The starting design is a 63-residue minibinder that lays two helices and a trailing loop against a HEPN domain-containing protein.

Target sequence: MKDEVKNWIDSARYDFETAENLFASGRYIYTVFMCHLSLEKMIKAKIEEITGKAPPRSHDLEYLLSIAGLSPDKEAEIFISEISNLSIVTRYPGDFHRMLKDFSKVRTEFILNKTKEIIEWIKKCLTP

Starting binder: MSDEEKRRLELMVAAVEQIFDEAFEALANDPDHKYSADDIWDFIDDMLREMYREFGFPDLDEQ

In silico complex, binder last:
């Protein structure tokens, strides 16, 4: 495994561990945003593996997925689209407190668990 | 979890909250839409990488 790919994986792991800590502390909207970053970095790991070049600086999960050469199943595609929509940071610039009501413990736990599944799936798509 | 590990966790959670609060404050103070979504994510990611370095997470500077 190339050092650059390993660095993306390590950064994704730190982001996901942070998501887990935020979830345990009841900070659900921040948990979702950290899940976004973790997925982004895992997808970037795959992009760097297949291209040998630094991935685009984009934070758009669907764009990054389209160039990663990954073929997630339909459930995973729907989930990635959903989390991308939930984590649009410019969507609610002055209405953060209303956003807090959209993220229950149960919904956030589902997001956290599905994110972990997809991260592990992408890791299996990487060369050891 | 040791008392030191619990305190470290609480400090990390507070630092993450501050990073996001600063990002959303910048958006709230941007009526002319000078900042793109990528600008805000770049700010958050940069500040998180700095936080990880302060908490002793090696190898992030290589990205």
């Amino acid at each position: 495994m190339k050092d650059e790919v390993k660095n993306w994986i390590d950064s994704a792991r730190y982001d996901f561990e942070t998501a887990e800590n935020l979830f345990a502390s009841g900070r659900y909207i921040y948990t979702v945003f950290m899940c976004h970053l973790s997925l982004e970095k895992m997808i970037k790991a795959k992009i760097e593996e297949i291209t040998g070049k630094a991935p685009p600086r984009s934070h758009d999960l669907e764009y990054l997925l389209s160039i990663a050469g990954l073929s997630p199943d339909k459930e995973a595609e729907i989930f990635i689209s959903e989390i991308s929509n939930l984590s649009i940071v410019t969507r609610y610039p002055g209405d953060f407190h209303r956003m807090l009501k959209d993220f229950s413990k149960v919904r956030t736990e589902f997001i956290l668990n599905k994110t972990k599944e997809i991260i592990e799936w992408i890791k299996k798509c990487l060369t050891p | 979890m040791s008392d030191e590990e619990k305190r470290r966790l609480e400090l990390m959670v507070a630092a993450v909250e501050q990073i996001f609060d600063e990002a959303f404050e910048a958006l709230a103070n941007d009526p002319d839409h000078k900042y793109s979504a990528d600008d805000i994510w770049d700010f958050i990611d940069d500040m998180l990488r700095e936080m990880y370095r302060e908490f002793g997470f090696p190898d992030l500077d290589e990205q």

On the binder's first helix, F20 and F24 meet a largely nonpolar surface made of target Y30, F33, M34, V89 and F96, while binder E17 forms a salt bridge with target R27. On the second helix, W41 sits among target F33, H36, L37, H59, S87 and V89, and binder Y52 hydrogen-bonds to target D15 and T18. The binder's tail runs past target Y14, S11 and W8.

Every structure and binding change here is computed by a model, not measured. Each mutant is made from the best binder so far, called the baseline, and compared with it.

W41T, on the second helix, gives a predicted loss. Threonine still touches target F33 and H59 but no longer reaches H36, L37, S87 or V89. It probably leaves bare much of the surface that the broad tryptophan ring covers.

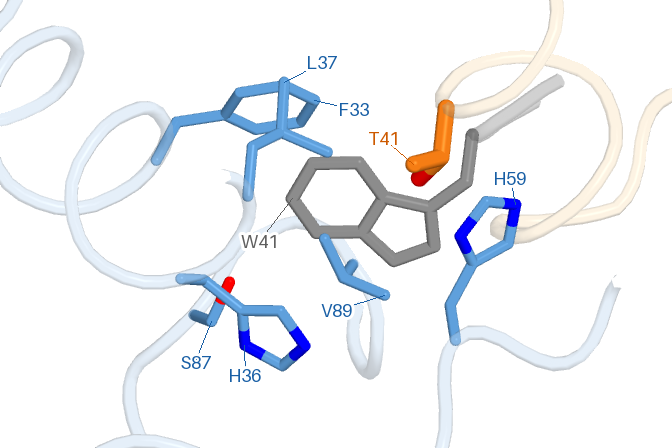
W41T, with the old side chain in gray, the new one in orange, and target F33, H36, L37, H59, S87 and V89 in blue. The close-ups each come from a single predicted structure, whose polar contacts are dashed; the discussion ignores those that don't recur across predictions.

L27K, near the end of the first helix, is predicted to bind worse. Leucine rests against the target loop at V89, T90 and P93, whereas lysine finds no stable partner. A flexible, charged side chain seems a poor match for this patch. Binder F20, D21 and F24 also lose contacts, so the disturbance runs along the helix.

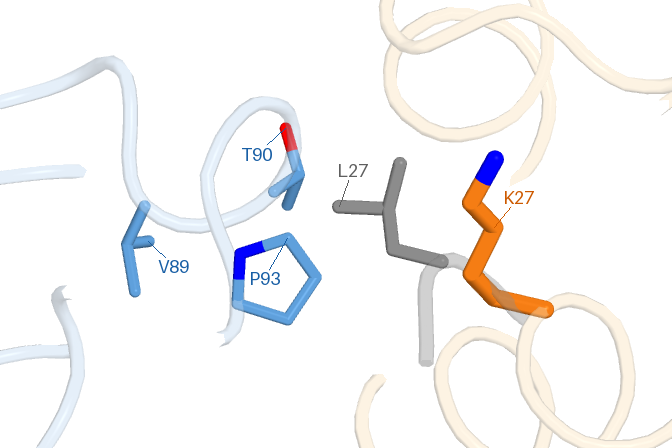
L27K beside target V89, T90 and P93.

Combining F20V, D45G and Q63M produces a large predicted loss. In the baseline, binder F20 lies against target Y30, F33 and M34, binder D45 pairs with target K41, and binder Q63 touches target W8. The mutant cannot be placed reliably, so its contacts are unknown. Valine offers less surface and glycine tends to destabilize helices, but no single mutation can be blamed.

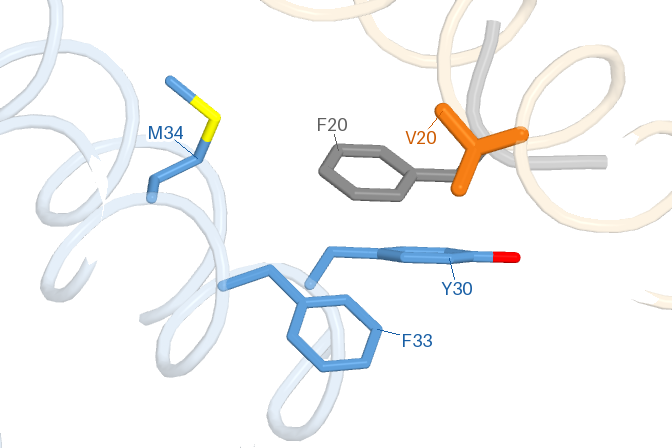
F20V laid onto the earlier design's pose, with target Y30, F33 and M34.

F57Y, in the tail, brings a predicted gain. Both rings lean on target Y14, and the added hydroxyl shows no new hydrogen bond, so the local contacts do not explain the result. The differences appear far away, where binder L27 and the backbone of D30 engage target R91, and binder A28 meets target P93. This may reflect a small shift in how the binder sits. The mutant becomes the baseline.

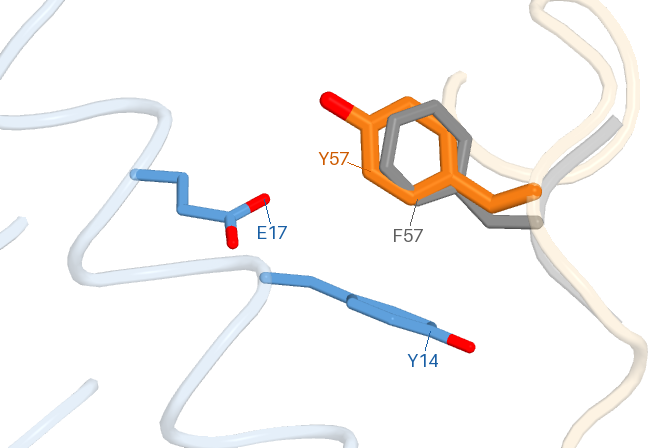
F57Y with target Y14 and E17.

The mutant carrying L9F, E17D and Y35R is predicted to bind worse. On the first helix, F9 touches target N21 as leucine does, and the shorter D17 keeps the salt bridge to target R27 but loses target Y30. In the loop between the helices, R35 lacks the backbone hydrogen bond that tyrosine makes to target R91. Repulsion between the arginines is plausible, though not tested separately.

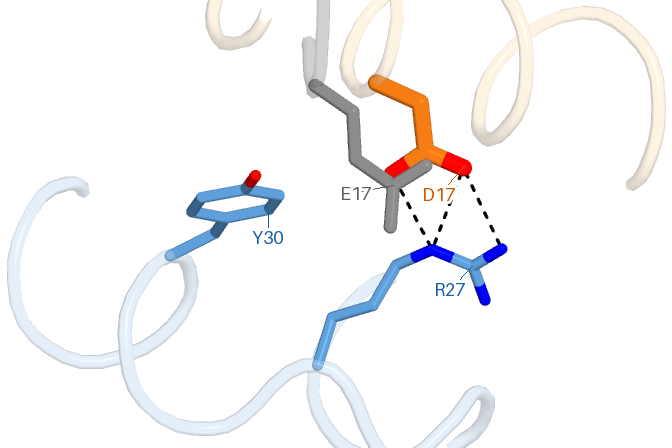
E17D with target R27 and Y30.

E17S leaves predicted binding about the same. Serine trades the salt bridge with target R27 for a hydrogen bond and stays in touch with target Y30, so a negative charge appears dispensable here. The baseline keeps its glutamate.

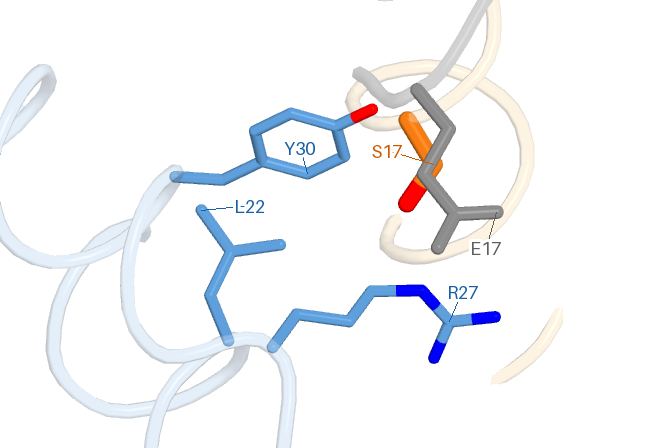
E17S near target L22, R27 and Y30.

Together, D21S, A37I and Y52M cause a large predicted loss. Binder S21 gives up a marginal contact with target Y30, and position 37 switches from target V89 to R91, while binder D30 loses its bonds to that arginine. Methionine at 52 still lies against target Y14 but lacks tyrosine's hydrogen bonds to D15, T18 and the nearby target backbone. Either set of lost polar contacts could contribute.

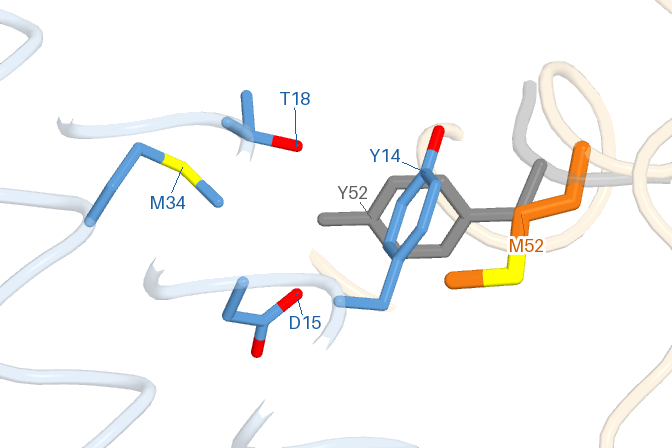
Y52M among target Y14, D15, T18 and M34.

With L27Y, D30F and L48F, the design is predicted to bind far worse. Tyrosine at 27 leaves target V89, T90 and R91 for P93. Phenylalanine at 30 loses aspartate's salt bridge and backbone hydrogen bond to target R91, and binder H33 and Y35 let go of it too. On the second helix, F48 keeps target M34 and adds L37. The likeliest cost is the collapse of the network around the arginine.

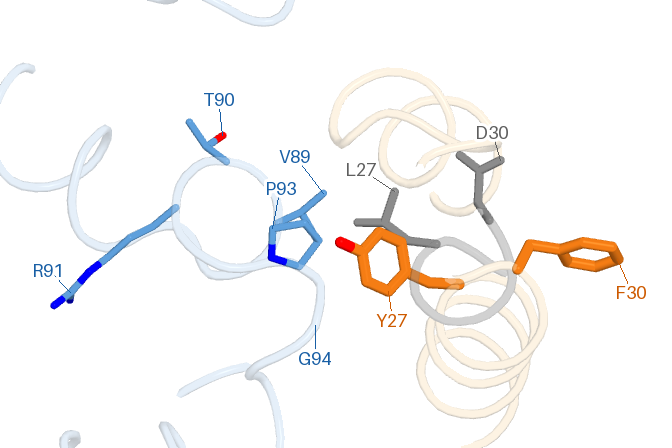
L27Y and D30F with target V89, T90, R91 and P93.

L9F, A28E and Y52K yield a large predicted loss. The original residues contact target N21, P93 and the Y14, D15 and T18 cluster, respectively, but the mutant has no trustworthy modelled arrangement to compare. Both mutants lacking binder Y52 fare badly, which suggests that its ring and hydroxyl matter, although each carries other mutations.

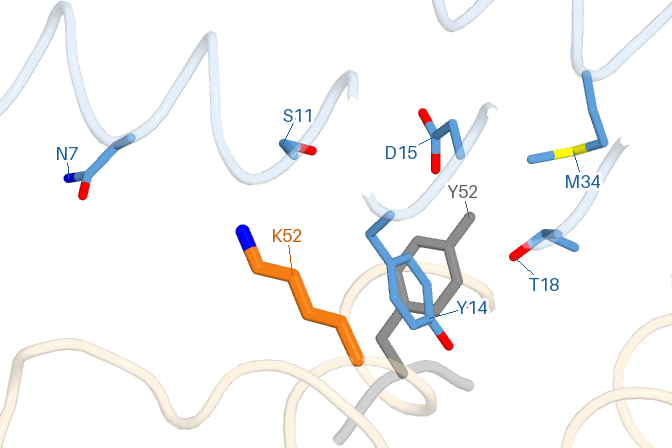
Y52K with target residues including Y14, D15 and T18.

The combination of L11A, A37S and E62L is predicted to bind better. Binder position 11 has no lasting contact before or after, and serine at 37 only grazes target V89, where alanine sits closer. In the tail, a glutamate that just brushes target N7 becomes a leucine nestled against N7 and W8. Added nonpolar contact with the tryptophan is a reasonable explanation, but it is not isolated. All three mutations join F57Y in the baseline.

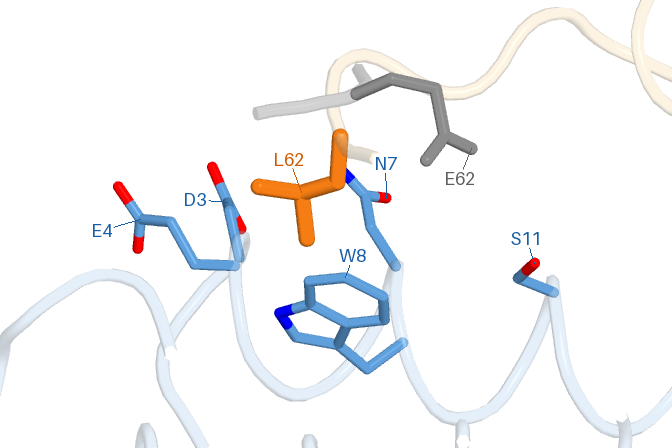
E62L with target D3, E4, N7, W8 and S11.

On this new baseline, E17S makes no appreciable difference to predicted binding. Serine again replaces the salt bridge to target R27 with a hydrogen bond and retains target Y30. The tolerance thus holds in both backgrounds, and the mutation is not adopted.

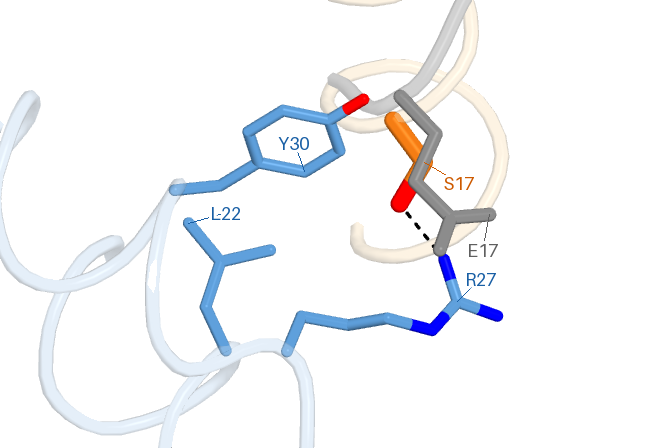
E17S alongside target L22, R27 and Y30.

E17S, L27M and I40F together come out about level in predicted binding. Serine now touches only target Y30. Methionine loses target T90 but preserves leucine's contacts with V89 and R91, backbone hydrogen bond included. On the second helix, F40 adds target F33 to isoleucine's contact with V89. The baseline stands, though methionine looks a closer substitute at 27 than lysine or tyrosine, presumably because it is nonpolar and similar in size.

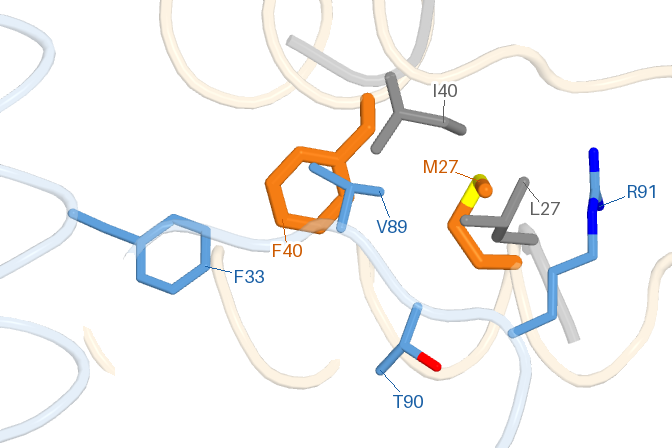
L27M and I40F with target F33, V89, T90 and R91.

D45E, on the second helix, is predicted to be roughly neutral. Aspartate pairs with target K41 but lies near the like charge of target D15. The longer glutamate leaves both, touching target L37 and H59 and approaching another acid, target E40. One mixed environment seems to replace another, and aspartate stays.

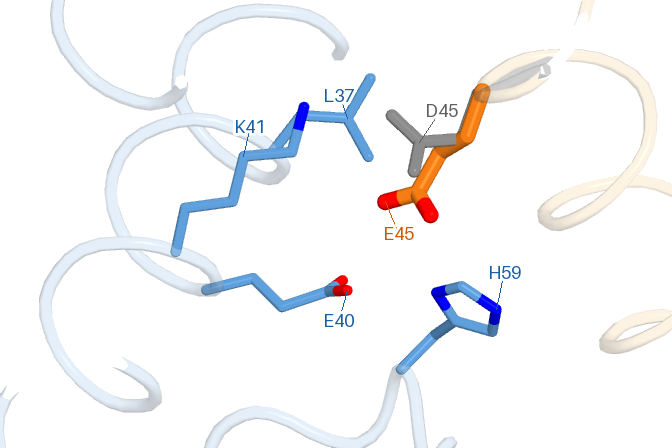
D45E among target L37, E40, K41 and H59.

I40F, W41L and L60H leave predicted binding essentially unchanged. Leucine at 41 retains target F33, H36 and H59 but loses L37, S87 and V89, while position 40 moves from target V89 to F33. In the tail, histidine exchanges leucine's spread over target N7, D10, S11 and Y14 for a backbone hydrogen bond to N7. The contacts do not explain why this costs so little, and the baseline is retained.

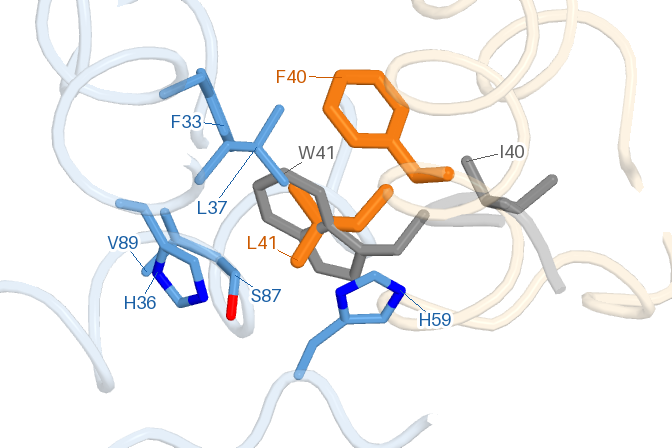
W41L and I40F with target F33, H36, L37, H59, S87 and V89.

W41L with M47K and L60F results in a predicted loss. Leucine at 41 keeps target F33, L37 and H59 but misses H36, S87 and V89. Binder position 47 stays off the interface, and F60 keeps the tail's contacts there except target D10. Reduced coverage at 41 may be the cost, perhaps offset by the neighbouring F40 in the previous mutant, but the two differ elsewhere as well.

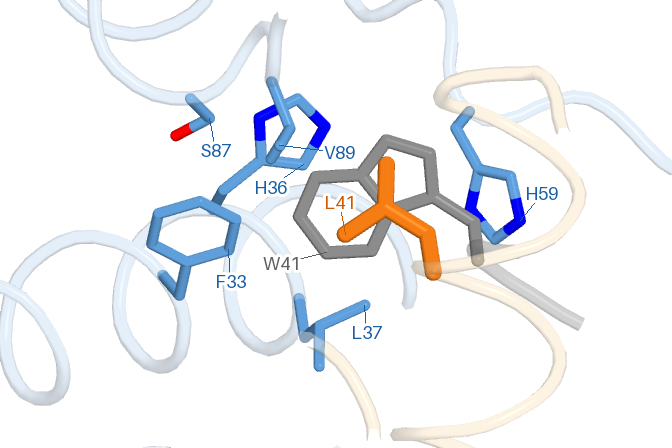
W41L facing target F33, H36, L37, H59, S87 and V89.

I40F alone is predicted to bind about as well as the baseline. The ring keeps target V89 and adds F33, but binder F24 loses target V89 and binder L27 loses target T90. The extra bulk appears to redistribute contact without a net benefit, so isoleucine remains.

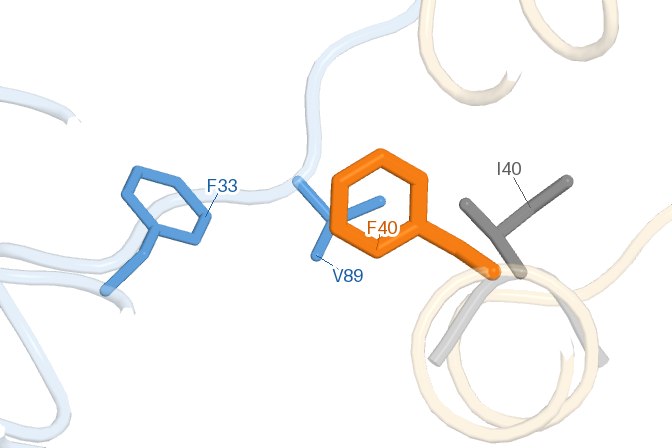
I40F beside target F33 and V89.

L9F, D21S and W41Q lead to a predicted loss. Binder F9 adds target S25 to its contact with N21, but S21 drops the hydrogen bond to target Y30. Glutamine at 41 holds target F33, H59 and V89 while losing H36, L37 and S87. This fits the cost of shrinking the tryptophan seen with threonine, though the other mutations may share in it.

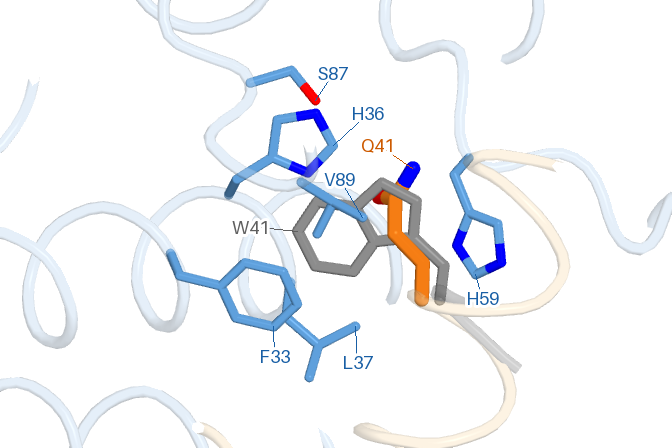
W41Q with target F33, H36, L37, H59, S87 and V89.

The best design carries L11A, A37S, F57Y and E62L. It is predicted to bind far better than the start, and its interface is modelled with confidence.

Final binder: MSDEEKRRLEAMVAAVEQIFDEAFEALANDPDHKYSSDDIWDFIDDMLREMYREFGYPDLDLQ

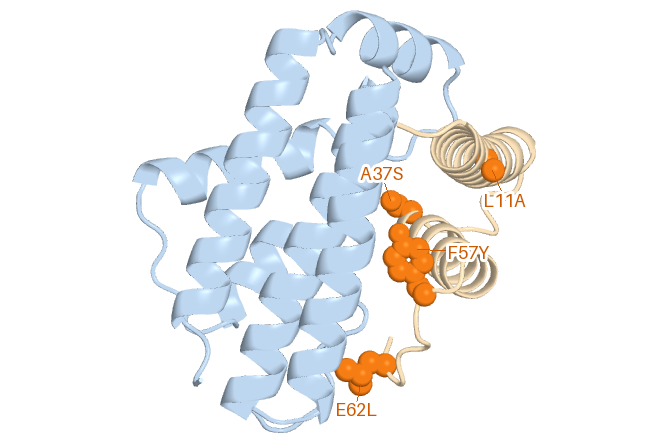
The whole final complex, with the target in pale blue, the binder in pale orange and side chains that differ from the start as orange spheres.

For this target, the predictions favor a nonpolar center with polar contacts around it. Binder W41 supplies a broad ring against target F33, H36, L37 and H59, alongside the aromatic binder residues F20 and F24. Position 27 suits leucine, or possibly methionine, against the target loop at V89. Evidence from combined mutations supports keeping binder Y52 for its hydrogen bonds to target D15 and T18, and the binder's D30, H33 and Y35 loop around target R91. In the tail, the predictions favor tyrosine at 57 beside target Y14 and, less certainly, leucine at 62 beside target W8.

There is latitude for serine at binder position 17, phenylalanine at 40 and glutamate at 45, none of which brings a predicted gain. The changes to avoid are lysine at 27, a small polar residue at 41, and combinations that remove Y52 or loosen the hold on target R91. Even leucine at 41 is tolerated only in the mutant that also carries I40F and L60H.